# Interface mutations in a minibinder against NusB

The surface of NusB covered by this 73-residue helical minibinder combined a largely nonpolar helical face with neighbouring loops and a scattering of charged side chains. The target was the transcription antitermination protein NusB from an unclassified alphaproteobacterium. All structures and binding effects described here were predicted by computation, and none was measured in the laboratory.

Target sequence: MAGTMTQKKKMTGSKISRKSAARLAAVQAVYQMRANGQKAADVIGEYKIHRLGKPVDGYDMVSPDDDLFAGIVSGVEERSDALKEVIDASLSARNDAKTSHRLETLEQLLGSILLCGSFELLAHKEIDAPIVIADYLEVTHSFYEGGEPKLINGVLDRVKTSFRGS

Starting binder sequence: MDEEIEELVKEAKKKFIEIMKKTDSEYALYLYSEVVMQYNLIRKDNPDEEMREALKQFIKMVIEKFDEELKKQ

Here is the predicted structure of the unmutated complex.
Amino acid sequence: MAGTMTQKKKMTGSKISRKSAARLAAVQAVYQMRANGQKAADVIGEYKIHRLGKPVDGYDMVSPDDDLFAGIVSGVEERSDALKEVIDASLSARNDAKTSHRLETLEQLLGSILLCGSFELLAHKEIDAPIVIADYLEVTHSFYEGGEPKLINGVLDRVKTSFRGS
Amino acid sequence: MDEEIEELVKEAKKKFIEIMKKTDSEYALYLYSEVVMQYNLIRKDNPDEEMREALKQFIKMVIEKFDEELKKQ
Repeated sequence: MAGTMTQKKKMTGSKISRKSAARLAAVQAVYQMRANGQKAADVIGEYKIHRLGKPVDGYDMVSPDDDLFAGIVSGVEERSDALKEVIDASLSARNDAKTSHRLETLEQLLGSILLCGSFELLAHKEIDAPIVIADYLEVTHSFYEGGEPKLINGVLDRVKTSFRGS
Repeated sequence: MDEEIEELVKEAKKKFIEIMKKTDSEYALYLYSEVVMQYNLIRKDNPDEEMREALKQFIKMVIEKFDEELKKQ
């Protein structure tokens, strides 16, 4: 018996919470890559050493799902041309004169959300599309107060149809 | 859900949005994303009072950092 040894409670988070944190971290990493041109491998390494599950000012943080995080960030880089093509087509299909018609002209964080969500719809077909879209809508709601969630939902739904046929 | 936590998150979000309208602050994105991660943990895993109190102090620290950032502008 380990006895009465006192350990600090680790915030181990549920499987769901760890995946949500991984998606949020991936959006940040992709944002950083788009802002400064870093390669995915370098950003993934930086996050694993300094950010993922590391304390912030002495506060314990939930430990993201490392494999999901790395898979999204590297996959967005690897598949960037295909993702951009489908996102641009989906943006152009919208009947909204105020919305940018191209990924490169969208606000940077919003574009990063679309890239990560679209990658998962392309590559993570074992995860039901509504689950993927709902997670990225939750991310969008966390960062925005306007019409951005409706934009994300509309684009990701069209991306889902493009990559999954339904 | 703790009403004070909800108000602190709303305040942090408002200031985050204000900062990001003026500049692409990777530091603000980092700190606010950590607030979001912890807030989601509390909503989904129902932590004890000690963890809720720690989150309140963390969010207050983030708000102070954001206020300093906004004063520079």

The binder's second helix supplied most of the initial contacts, flanked by its first and third. Each variant was made from the baseline, the best design at that point, and compared with it. Mutations always refer to the binder.

## E26D/Y30D

The variant E26D/Y30D, in the second helix, ranked lower than the starting design. Tyr30 had rested against the target's Arg51, whereas Asp30 formed a salt bridge with it and a hydrogen bond to the target's Gln28. Shortening Glu26 reduced an already marginal contact around the target's Tyr31. The new polar bonds may not have repaid the loss of the ring, although neither mutation was tested alone.

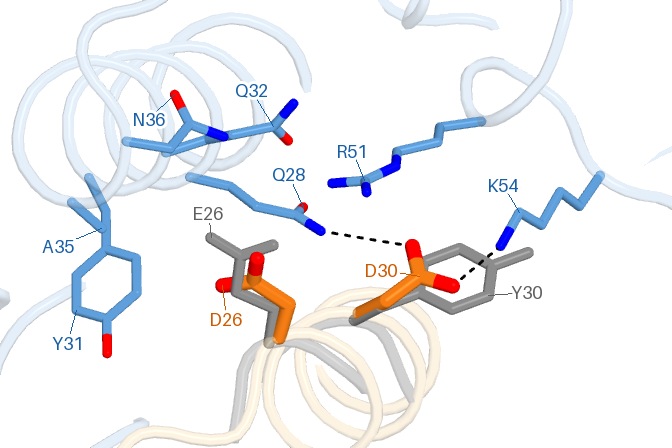
E26D/Y30D, with old side chains in gray, new ones in orange, and target residues including Gln28, Tyr31 and Arg51 in blue. The close-ups each come from a single predicted structure, whose polar contacts are dashed; only those that persist from model to model count as bonds in the text.

## Q38N

Q38N gave a better predicted binder and became the baseline. Like the glutamine, Asn38 in the second helix lay against the target's Met61, but its shorter side chain also made a hydrogen bond to the backbone of the target's Val62. Elsewhere, the binder's Asp45 gained contact with the target's Ser14. The shorter residue plausibly fitted this loop more closely.

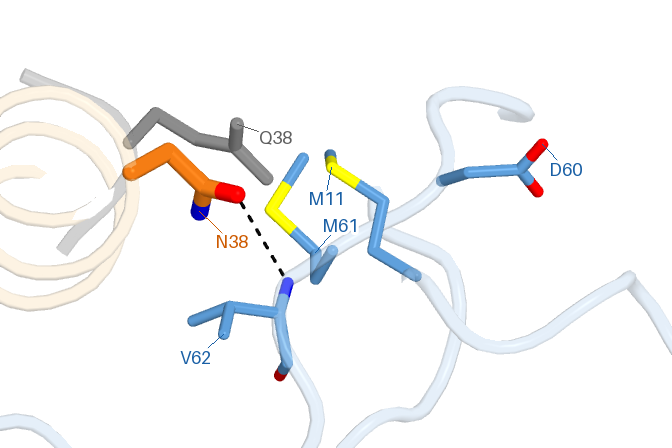
Q38N beside the target's Asp60, Met61 and Val62.

## I17T/F58L

The calculation disfavored I17T/F58L. In the first helix, Ile17 had leaned on the target's Glu145, while Thr17 only grazed the target's Phe143. In the third, Leu58 kept the phenylalanine's contacts with the target's Val56 and Met61 but no longer reached Tyr59. Both mutations removed nonpolar surface, so either could have been responsible.

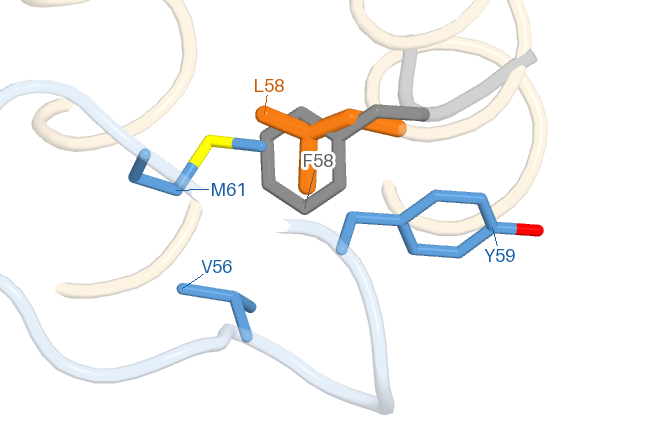
F58L with the target's Val56, Tyr59 and Met61.

## L41T

L41T ranked about level with the baseline and was not retained. Leu41, late in the second helix, had touched the target's Val62, and threonine kept that contact while adding the target's Ser17. The binder's Asn40 and Lys44 also gained contacts, without net benefit. The leucine's extra nonpolar bulk apparently contributed little.

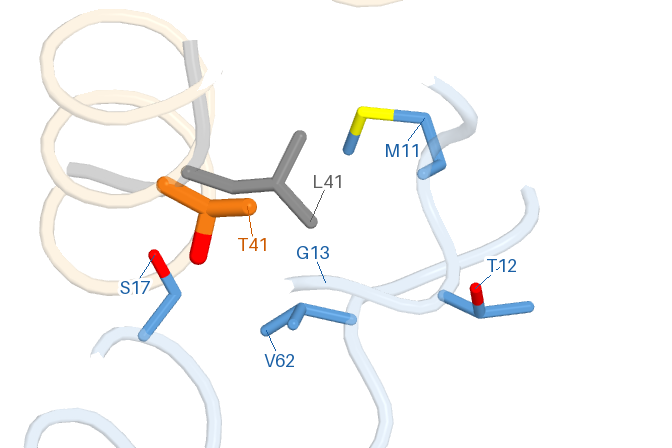
L41T near the target's Ser17 and Val62.

## L41F

With L41F the design ranked higher, and this variant became the baseline. Whereas leucine had engaged only the target's Val62, the phenyl ring extended to Met11 and Gly13 in the target's N-terminal loop. Glycine leaves the backbone accessible to a flat ring, and bridging the two loops probably buried more surface. The binder's Met51 also gained contact with the target's Lys9.

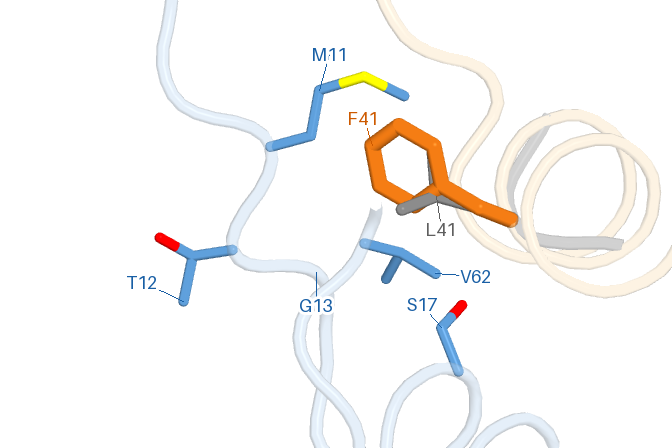
L41F among the target's Met11, Gly13 and Val62.

## S33M

S33M left the ranking essentially unchanged and was set aside. Ser33, in the second helix, had scarcely reached the target's Gln28 and Phe143; methionine pressed against both, along with Leu24 and Val27. However, the binder's Asp24 lost its hydrogen bond to the target's Tyr31, and its Leu29 lost contact with Phe143. The gains and losses may have cancelled.

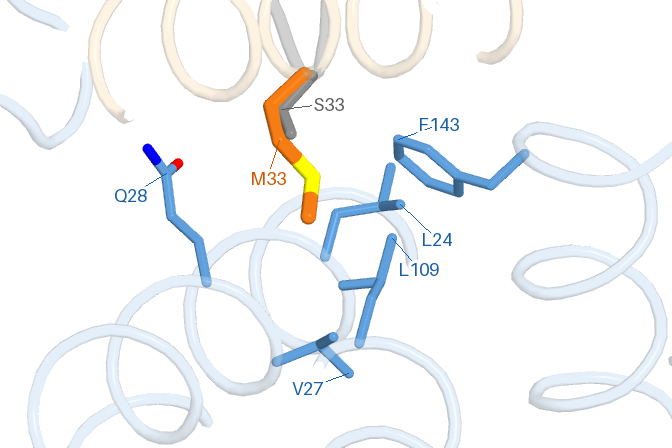
S33M facing the target's Leu24, Val27, Gln28 and Phe143.

## F41A

F41A produced a poorer predicted binder. Alanine still touched the target's Val62 but gave up Met11 and Gly13, and the binder's Met61 separated from the target's Tyr59. This supported the inference that the ring's reach to the N-terminal loop mattered.

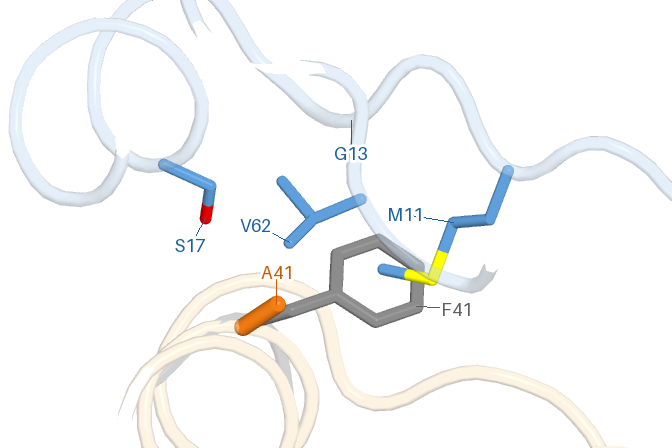
F41A with the target's Met11, Gly13 and Val62.

## F41Y

The calculation had no clear preference between F41Y and the baseline, so Phe41 stayed. Tyrosine preserved the contacts with the target's Met11, Gly13 and Val62. The ring seemed to be the useful feature, with the hydroxyl merely tolerated.

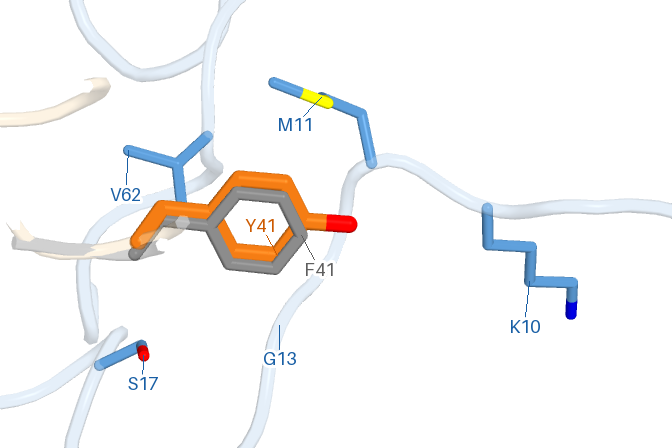
F41Y against the target's Met11, Gly13 and Val62.

## N38I

N38I ranked about the same as the baseline, and Asn38 was kept. Isoleucine remained against the target's Met61 but lost the contact with Val62, including the backbone hydrogen bond. That bond was therefore dispensable in this background, perhaps because a compact nonpolar side chain beside methionine offered comparable value.

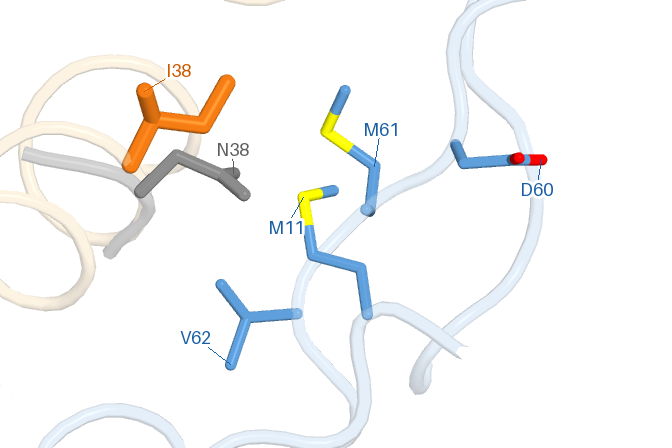
N38I next to the target's Met61 and Val62.

## Y30D/M37S

Y30D/M37S ranked worse than the baseline. Met37, in the middle of the second helix, had covered the target's Ala21, Leu24 and Ala25, a nonpolar patch that serine could only brush. Asp30 again hydrogen-bonded to the target's Gln28, this time without a salt bridge to replace the tyrosine's contact with Arg51. The binder's third helix also lost contacts with the target's Asp57 and Tyr59. Poorer burial was a likely cause, but it could not be assigned to one mutation.

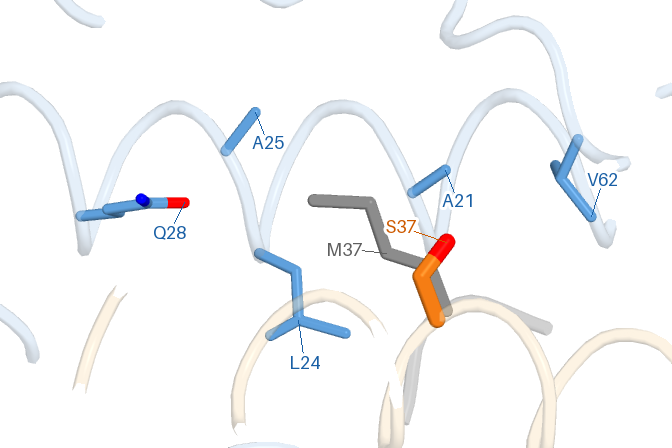
M37S over the target's Ala21, Leu24 and Ala25.

## E34S/M51K

E34S/M51K was favored by the calculation, and both mutations entered the baseline. Ser34, in the second helix, kept the glutamate's contact with the target's Met61 but released Val56. In the third helix, Lys51 lay against the target's Met11, whereas methionine had touched Lys9. The binder's Met37 now reached the target's Met61, and Asn38 gained a hydrogen bond to the backbone of the target's Asp60. Removing a carboxylate from nonpolar surroundings may have let this loop settle closer, though the two mutations were never separated.

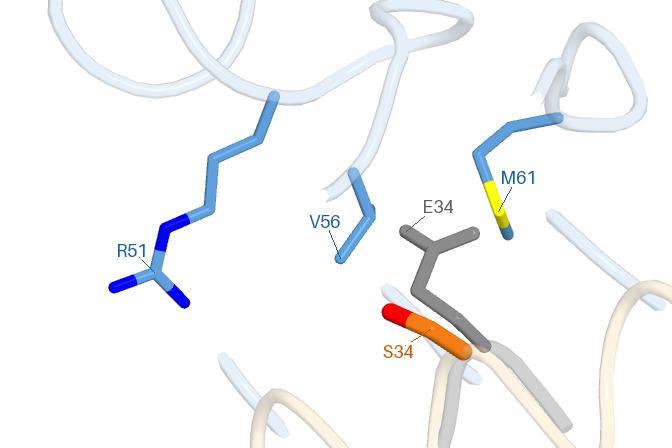
E34S beside the target's Val56 and Met61.

## F16Y

F16Y made no appreciable difference to the ranking and was not adopted. Either ring at this first-helix position met the target's Phe143, and the hydroxyl found no bonding partner on the target. The binder's Met37 and Lys44 lost contact with the target's Ala25 and Ile16, respectively, at no evident cost.

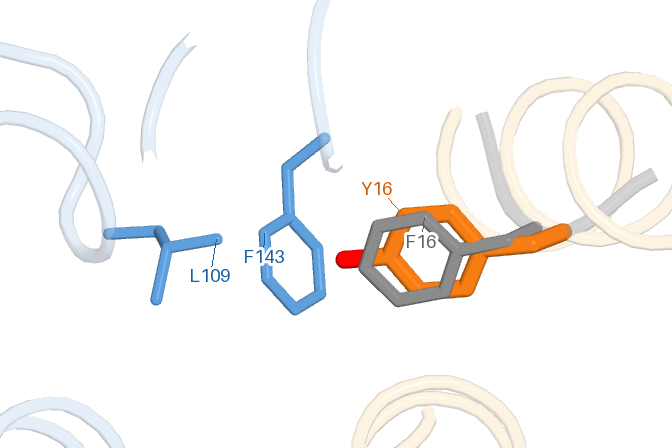
F16Y with the target's Leu109 and Phe143.

## S33Y

The S33Y variant was a poorer predicted binder than the baseline. Tyrosine made substantial contact with the target's Leu24, Gln28 and Phe143, where serine had made little. The binder's Val36 gained Phe143, while Met37 lost the target's Ala25. The contacts alone did not explain the decline, but a rigid ring may have crowded a space that had accepted flexible methionine.

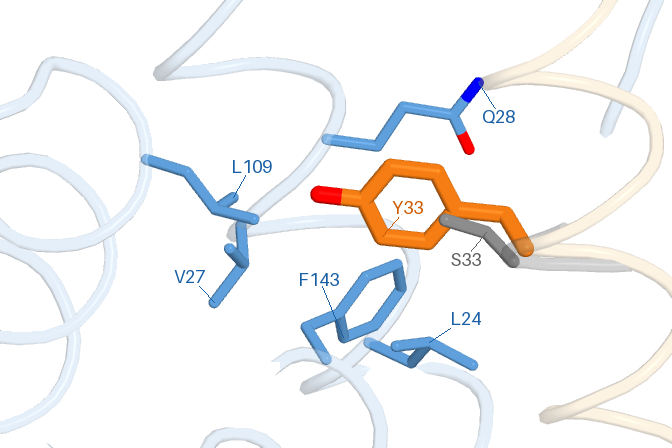
S33Y facing the target's Leu24, Gln28 and Phe143.

## F16Y/A54E

F16Y/A54E ranked neither clearly higher nor lower, leaving the baseline in place. Tyr16 again preserved the contact with the target's Phe143. In the third helix, Ala54 had only skimmed the target's Tyr59, and glutamate brought a negative charge near the target's Asp60. Since F16Y alone had been neutral, any repulsion appeared to cost little.

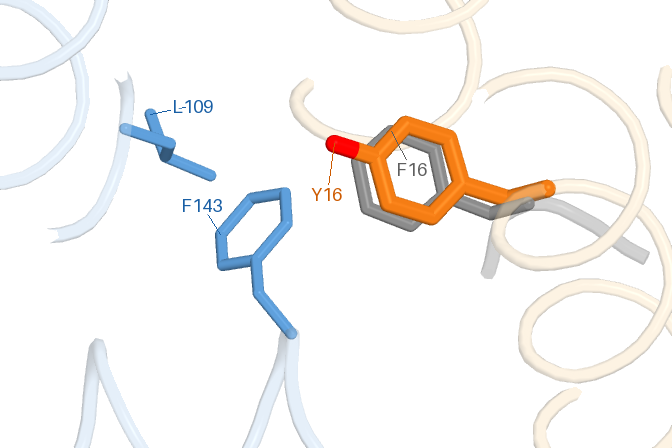
F16Y, from the double variant, near the target's Leu109 and Phe143.

## D24N

D24N was neither favored nor disfavored and was not carried forward. Asparagine, in the loop between the binder's first two helices, kept the aspartate's hydrogen bond to the target's Tyr31 and removed a like charge near Glu107. That repulsion was presumably weak, as is common where water screens charges.

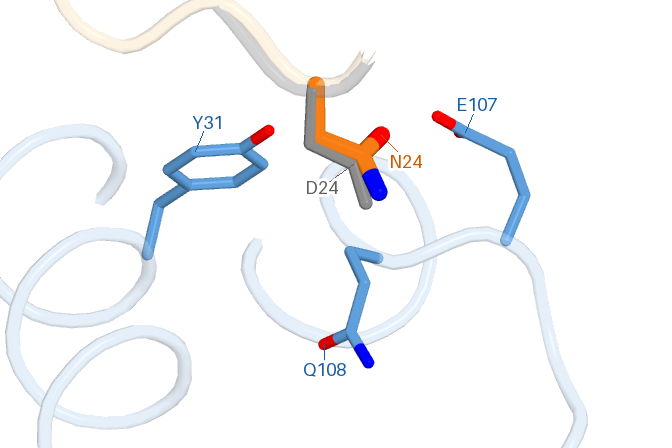
D24N with the target's Tyr31 and Glu107.

## E26F/F41I

E26F/F41I ranked lower than the baseline. Phe26 turned the glutamate's glancing contact into a broad one with the target's Gln28, Tyr31, Gln32 and Arg51. Ile41, however, retained only the target's Val62, losing Met11 and Gly13. The binder's Asn38 also lost its backbone hydrogen bonds to the target, and Lys51 left Met11. The resemblance to F41A pointed to the missing ring at position 41, although the effect of Phe26 alone remained unknown.

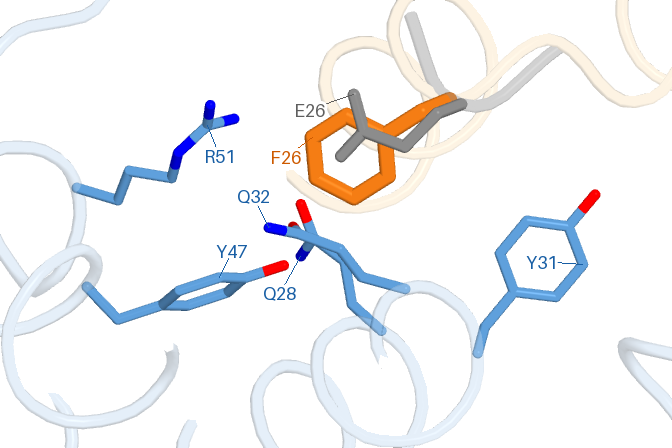
E26F against the target's Gln28, Tyr31, Gln32 and Arg51.

## The final design and the preferences of NusB

The best design, E34S/Q38N/L41F/M51K, ranked far higher than the starting design, and its interface was predicted with confidence.

Final binder sequence: MDEEIEELVKEAKKKFIEIMKKTDSEYALYLYSSVVMNYNFIRKDNPDEEKREALKQFIKMVIEKFDEELKKQ

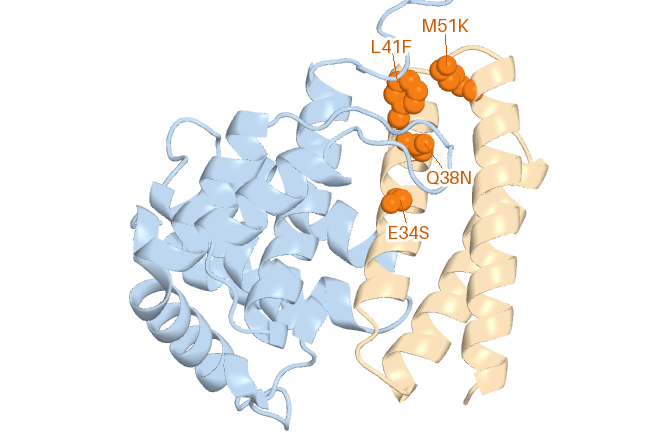
The final complex, with the target in pale blue, the binder in pale orange and the mutated side chains as orange spheres.

The predictions most clearly favored an aromatic ring, phenylalanine or tyrosine, at binder position 41, spanning the target's Met11, Gly13 and Val62. Beside the target's Met61, they favored a compact residue at position 38, with asparagine preferred to glutamine and isoleucine about equal to asparagine. Ser34 and Lys51 were favored as a pair.

The rest of the modelled interface was largely inherited. The binder's Phe16, Leu29 and Tyr32 surrounded the target's Phe143, while Val36 and Met37 covered the target's Leu24. Polar anchors ran from the binder's Lys13 to the target backbone at His141 and Tyr144, from Lys44 to Glu138, and from Asp45 to Ser14 and Ser17; these were not tested by mutation.

The calculation argued against removing the ring at position 41 or placing tyrosine at position 33. It also disfavored the variants that shrank Tyr30, Met37, Ile17 or Phe58, although that evidence came only from paired mutations. Relieving the like charge at position 24 brought no predicted gain. Overall, the predictions favored preserving nonpolar coverage of the target's helical face while fitting closely against the loops carrying its Met11 and Val62.